Binder design against a zinc-ribbon domain containing protein from Pseudomonadota

Target sequence: MTSPDTQERRLKESQLARARALVGIDTTDPNACVPAGAVMADPASLAHNNTYGRLPRFYVDVAIVCRNCGEEEVWPAPRQKWWYEVKKGDINIRAVLCRACRAAQKLRKAEARAASEAGLAKKKQRRGG

Starting binder sequence: NIMLRMMLRYYQMKRASLERQPQPNFKRAVQGDEEAAEQGEKVLDQMEDADNQIELTQAKLAQ

Co-folded model of the target and the binder:
């Protein structure tokens, strides 16, 4: 019987292996077949990159190494679409944070906003604002 | 195992439902709606969680 920790490790390795199998696909190639599970790119939403080179027709899962902690994990195609098309990420940059480091960053930013807002409110109270 | 198959069906249905939700949020977020951007990212988190649960449940059924 396999323990839960072993199953989670096996899951991660399986996900990475599937993503690595997709490495040879050129998502910018107009003649490439779109594989099952791919997420279609919206060229209008990638216009911020249109002067820099070729743009993808679709996204596929890729293996990434977290910029902060070095953990390897899959960067899913739907999250790539979100990053490039909504967050306007640079299409030539794949160095991203893993899910855990991304969550920690959001928490730190939320804490900083709360501290800044509390300081502003306190300053207003002292100055009558 | 009936329980595992019910869990698998639940996560698969949840994943399919989540696929339909990002489209309105994407459109508003691309136009600068910060609230829609946050909601879309939450949907992405939920999709990833559901995918993980589907695979874990499939692995348990294969044992």
């Amino acid at each position: 019987m396999t323990s839960p920790d072993t199953q989670e490790r096996r899951l991660k390795e399986s996900q990475l292996a599937r993503a690595r199998a997709l490495v040879g696909i050129d998502t910018t190639d107009p003649n490439a077949c779109v594989p099952a599970g791919a997420v279609m790119a919206d060229p209008a939403s990638l216009a911020h990159n249109n002067t820099y080179g070729r743009l993808p027709r679709f996204y596929v899962d890729v293996a990434i190494v977290c910029r902060n902690c070095g953990e390897e994990e899959v960067w899913p195609a739907p999250r790539q679409k979100w990053w490039y098309e909504v967050k306007k990420g640079d299409i030539n940059i794949r160095a991203v944070l893993c899910r855990a480091c991304r969550a920690a960053q959001k928490l730190r930013k939320a804490e900083a906003r709360a501290a800044s807002e509390a300081g502003l409110a306190k300053k207003k109270q002292r100055r009558g604002g | 195992n009936i329980m595992l198959r019910m869990m698998l069906r639940y996560y698969q249905m949840k994943r399919a439902s989540l696929e339909r939700q990002p489209q309105p949020n994407f459109k508003r977020a691309v136009q600068g709606d910060e609230e829609a951007a946050e909601q879309g990212e939450k949907v992405l988190d939920q999709m990833e969680d559901a995918d993980n649960q589907i695979e874990l449940t499939q692995a348990k059924l294969a044992q």

All structures and outcomes here are computed predictions, not experimental measurements.

Variant 1. With the starting binder as the reference, what does L44A do in helix 2?
Prediction: Binding is much weaker. The binder's Leu44 rests against the target's Pro78, Arg79 and Trp82, whereas with alanine no reliable binding arrangement emerges. A lone methyl group probably leaves too much of this patch uncovered.

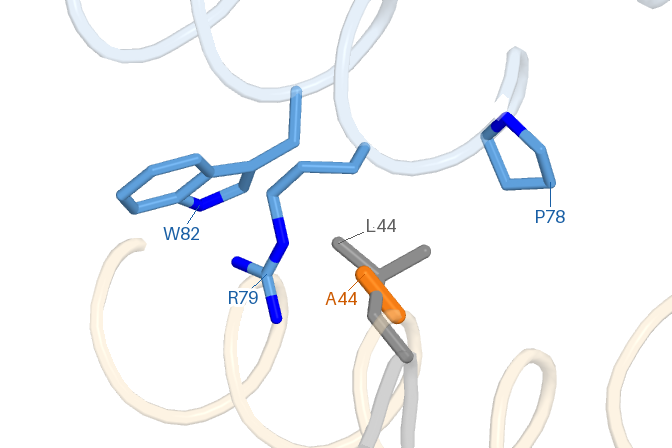
L44A beside target Pro78, Arg79 and Trp82, with the old side chain gray, the new one orange and target residues blue. Dashes in these pictures mark polar contacts in a single prediction; the discussion ignores those that don't recur across predictions.

Variant 2. How does L44N fare at the same position?
Prediction: It is expected to hurt badly, and the model cannot place the binder with confidence. Asparagine is close to leucine in size, but its polar amide is presumably a poor partner for the target's proline and tryptophan rings.

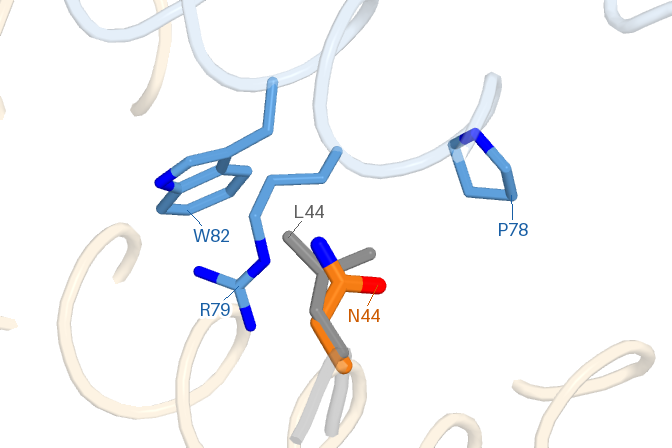
L44N laid onto the reference pose, beside target Pro78, Arg79 and Trp82.

Variant 3. What follows from E48L, one turn along helix 2?
Prediction: Binding is weaker. Leucine still touches the target's Pro76 and Arg79 but cannot reproduce glutamate's salt bridge to that arginine. The binder shifts and its Met47 leaves target Pro78, which suggests that the charge helps hold the helix in place.

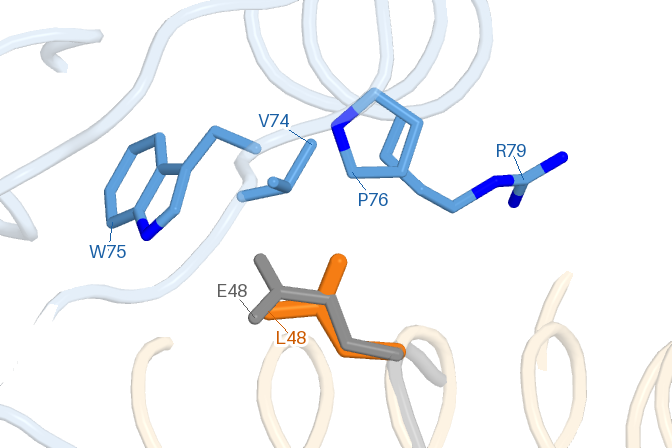
E48L with the old binder laid onto the new pose, beside target Val74, Trp75, Pro76 and Arg79.

Variant 4. Does L56M, late in helix 2, make a difference?
Prediction: Binding is about the same, so the reference stays. Leucine touches the target's Gln7, Glu8 and Leu11, while methionine keeps only Leu11. Elsewhere, binder Asp45 gains a backbone hydrogen bond with target Arg99. This position seems to tolerate some loss of packing.

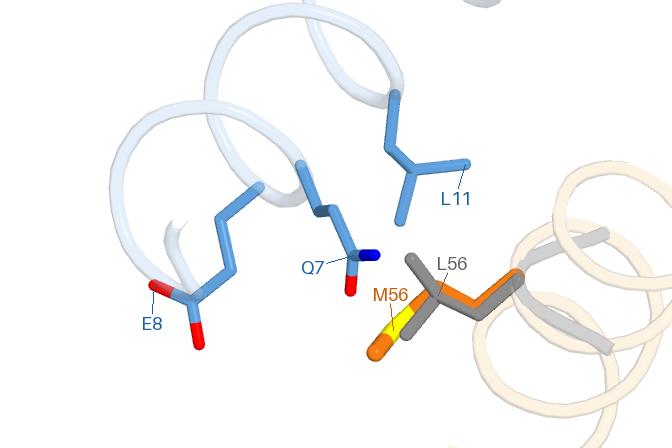
L56M beside target Gln7, Glu8 and Leu11.

Variant 5. What happens with L44F?
Prediction: The replacement is expected to hurt. Phenylalanine meets the same target residues as leucine, Pro78, Arg79 and Trp82, but binder Met47 loses touch with Pro78. The larger, flat ring may fit less snugly, so being hydrophobic is apparently not enough.

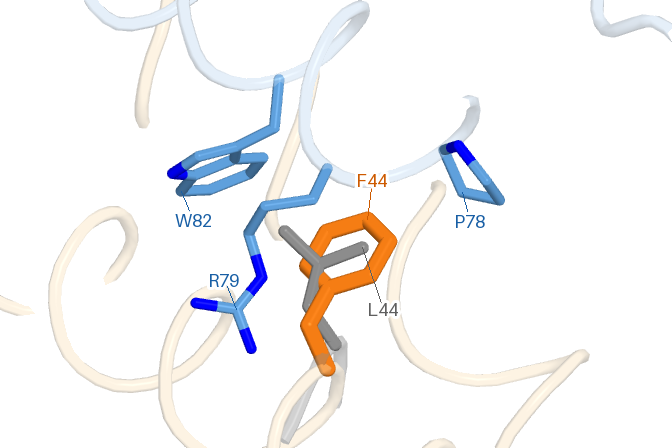
L44F beside target Pro78, Arg79 and Trp82.

Variant 6. How does the design respond to E55Y in helix 2?
Prediction: Binding hardly changes, and the replacement is not kept. Glutamate touches the target's Leu11 and forms a salt bridge with Arg18. Tyrosine instead lies against target Arg10, Leu11 and Ser14 and hydrogen-bonds to the Arg10 backbone, while binder Glu48 gains a salt bridge to target Arg102. Gains and losses may cancel.

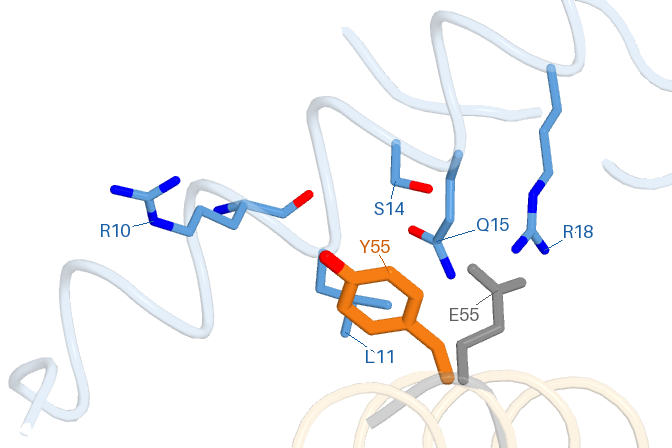
E55Y beside target Arg10, Leu11, Ser14, Gln15 and Arg18.

Variant 7. And what of E55M?
Prediction: It is expected to be roughly neutral, leaving the reference in place. Methionine trades the salt bridge for packing against the target's Leu11, Gln15 and Arg18. Binder Ala29 picks up target Val86, and binder Leu56 lets go of target Gln7. Position 55 evidently does not need a charge.

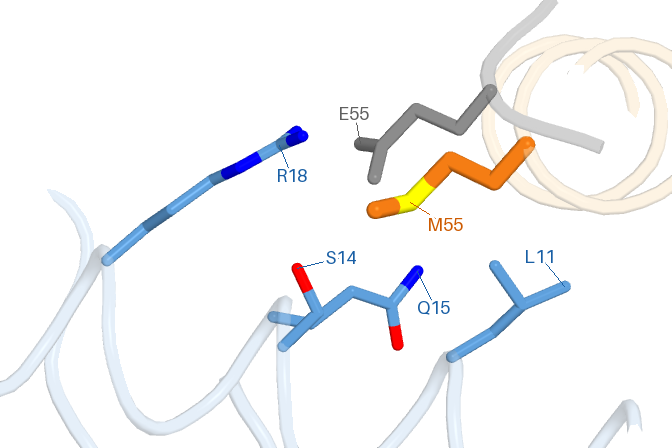
E55M beside target Leu11, Ser14, Gln15 and Arg18.

Variant 8. What does F26H do in helix 1?
Prediction: Binding is stronger, and this variant becomes the reference. Phenylalanine lies against the target's Lys81, Trp82 and Val86. Histidine keeps Lys81 and both touches and hydrogen-bonds to Glu85, a polar interaction that a phenyl ring cannot offer. The benefit may also come from neighbours, as binder Ala29 reaches target Val86 and binder Val30 reaches target Ser45 and Glu85.

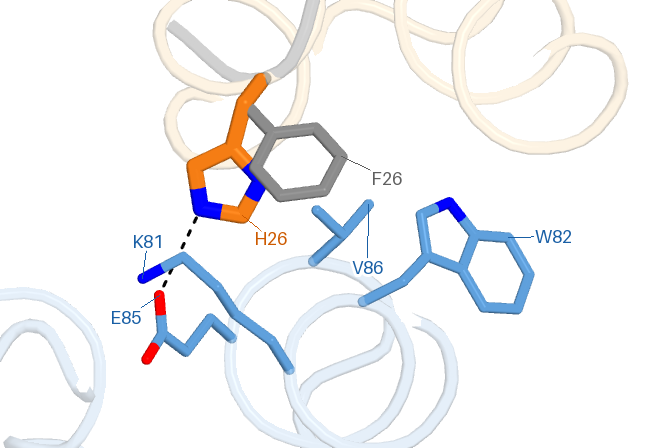
F26H beside target Lys81, Trp82, Glu85 and Val86.

Variant 9. What is the effect of I2M, at the start of helix 1?
Prediction: It is expected to help, and it joins F26H in the reference. Neither isoleucine nor methionine makes lasting contact with the target, so the contacts do not explain the gain.

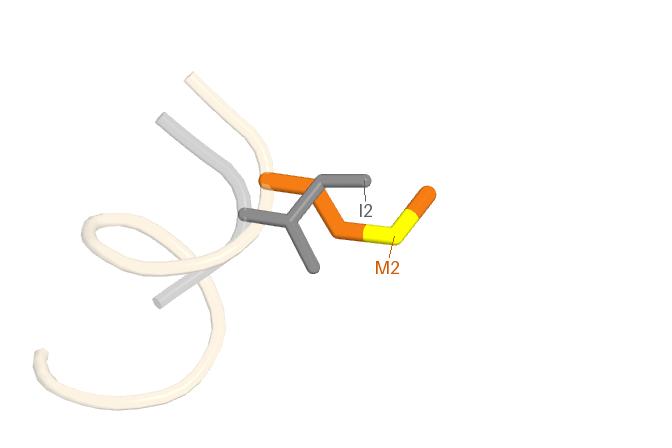
I2M, with no target residue close enough to be drawn.

Variant 10. How does L44N fare in this updated reference?
Prediction: Binding is again much weaker. Leucine's packing against the target's Pro78, Arg79 and Trp82 gives way to a complex that cannot be modelled confidently. The helix 1 replacements do not make up for a polar residue here.

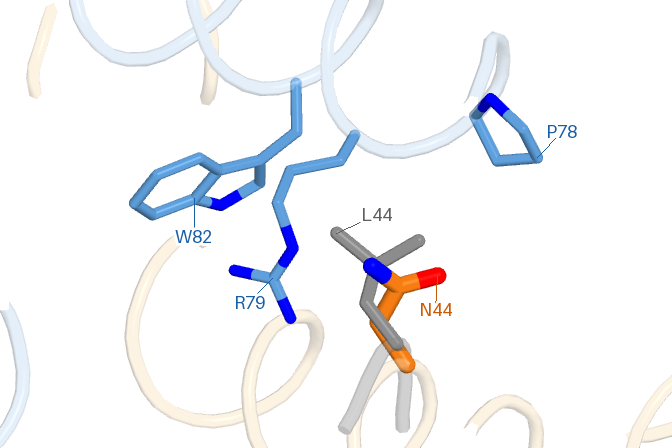
L44N laid onto the updated reference pose, beside target Pro78, Arg79 and Trp82.

Variant 11. What comes of L44P?
Prediction: A large loss of binding is expected, with no dependable placement on the target. Proline lacks leucine's reach toward the target's Pro78, Arg79 and Trp82. Having no backbone NH to donate a hydrogen bond, it may also distort helix 2.

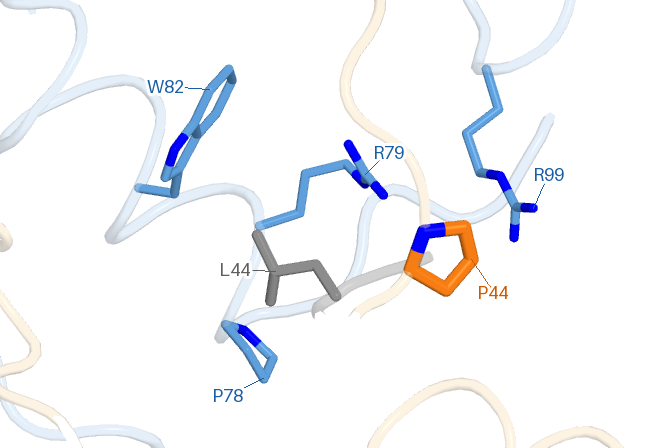
L44P laid onto the reference pose, beside target Pro78, Arg79, Trp82 and Arg99.

Variant 12. Where does E41L, in helix 2, lead?
Prediction: Binding is weaker. The binder's Glu41 forms salt bridges with the target's Arg79, Arg102 and Lys106 and also touches Trp82. Leucine keeps only Trp82, and binder Asp45 loses its salt bridge to target Arg99. Although binder His26 gains packing against target Glu85, that seems too little to offset removing an acid from such a positive surface.

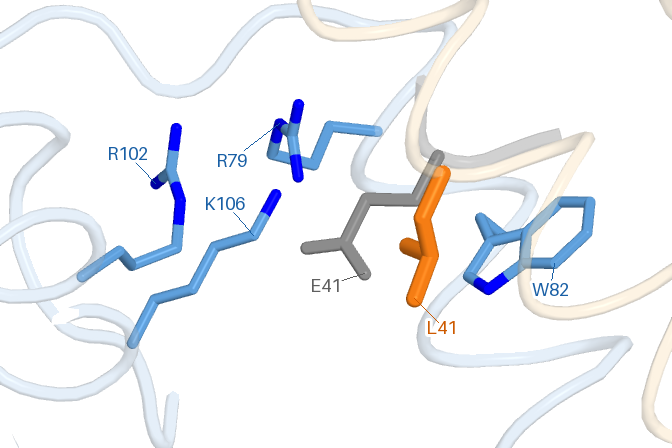
E41L beside target Arg79, Trp82, Arg102 and Lys106.

Variant 13. What does V30E change in helix 1?
Prediction: It is expected to hurt. Valine sits against the target's Ser45 and Glu85, whereas glutamate touches Val86 and Lys88 without forming a salt bridge. Binder His26 moves from target Lys81 to Trp82 and Val86 and loses its hydrogen bond to Glu85, while binder Ala29 leaves Val86. Repulsion between the new acid and target Glu85 could drive this rearrangement.

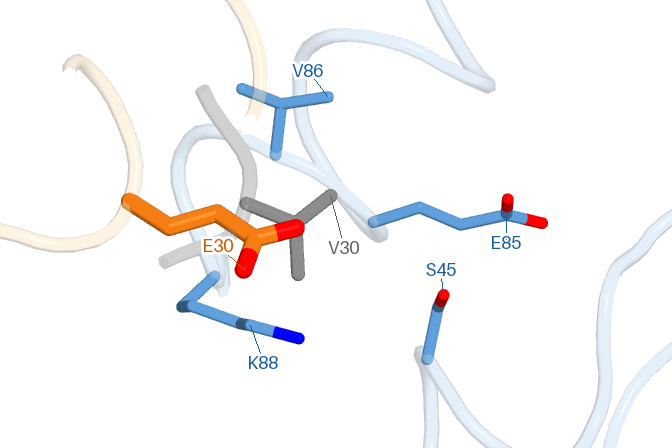
V30E beside target Ser45, Glu85, Val86 and Lys88.

Variant 14. How does D45W turn out in helix 2?
Prediction: Weaker binding is expected. Aspartate forms salt bridges with the target's Arg79 and Arg99, while tryptophan leans against Arg102 and Ala103 instead. Binder Glu41 also stops packing against target Arg102. A bulky ring seems a poor exchange for two charge pairs.

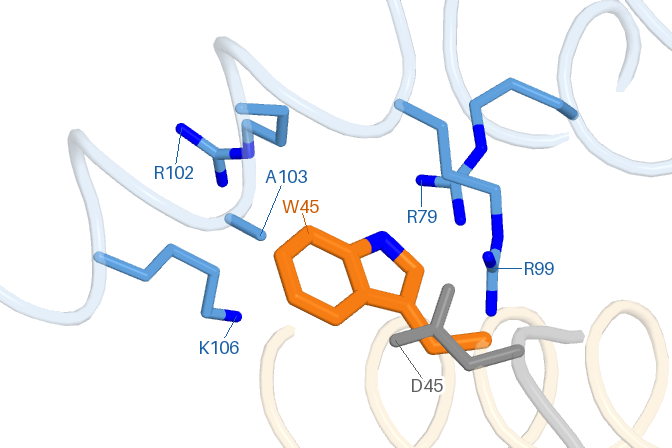
D45W beside target Arg79, Arg99, Arg102, Ala103 and Lys106.

Variant 15. What happens with N52R, further along helix 2?
Prediction: Binding is weaker. Asparagine touches the target's Leu11 and hydrogen-bonds to Gln15. Arginine gives up both and forms a salt bridge with target Glu8, but it also comes up against the like-charged Arg99, which probably counts against it. Binder Ala37, Glu41 and Asp45 lose contacts with target Trp82, Arg102 and Arg99, respectively.

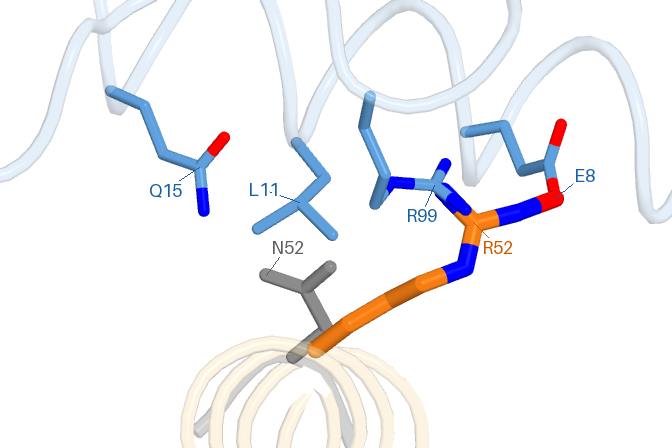
N52R beside target Glu8, Leu11, Gln15 and Arg99.

Variant 16. What is the effect of P22G in helix 1?
Prediction: The replacement is expected to help and is carried into the reference. Neither residue is in steady contact with the target. Binder His26 gains target Val86 and binder Met47 gains target Pro78, while binder Glu41 loses its hold on target Arg102. A more flexible backbone may let the helices settle differently, though the contacts do not establish this.

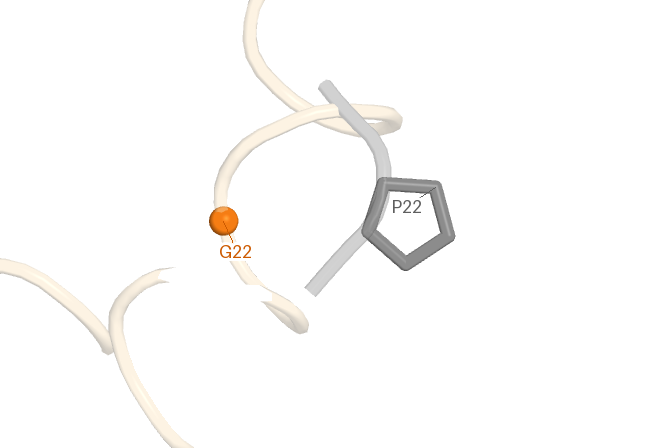
P22G with the old binder laid onto the new pose, and no target residue close enough to be drawn.

Variant 17. How does L44M compare?
Prediction: Binding is much weaker. Methionine retains the target's Arg79 and Trp82 but not Pro78, which binder Met47 loses too. An unbranched, flexible chain probably cannot fill this site as leucine does.

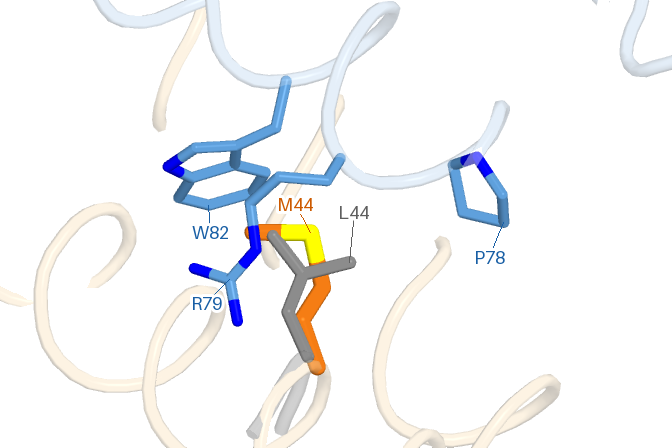
L44M beside target Pro78, Arg79 and Trp82.

The best design overall is variant 16, carrying I2M/P22G/F26H. It has a confidently modelled interface and is predicted to bind much more strongly than the starting binder.

Final binder sequence: NMMLRMMLRYYQMKRASLERQGQPNHKRAVQGDEEAAEQGEKVLDQMEDADNQIELTQAKLAQ

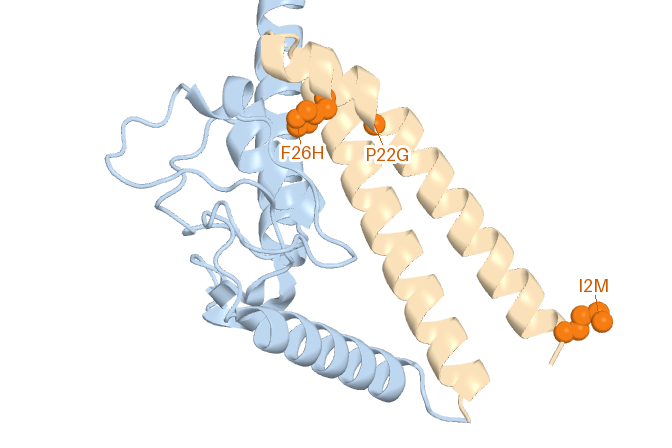
The whole final complex, with the target pale blue, the binder pale orange and the side chains that differ from the start as orange spheres.

Against this target, the predictions favor leucine at binder position 44, covering the target's Pro78, Arg79 and Trp82. Smaller, polar, aromatic and unbranched substitutes all do worse, as does proline. Around it they favor acids at binder positions 41, 45 and 48, facing the target's Arg79, Arg99, Arg102 and Lys106, and they disfavor trading those charges for hydrophobic bulk.

In helix 1, the predictions favor histidine at position 26, hydrogen-bonded to target Glu85, with valine rather than an acid at 30. Met2 and Gly22 are also preferred, although neither steadily touches the target. Toward the end of helix 2, binder positions 55 and 56 tolerate the substitutions tried beside target Leu11. Position 52 is better served by neutral asparagine, bonded to target Gln15, than by a long positive side chain that approaches target Arg99.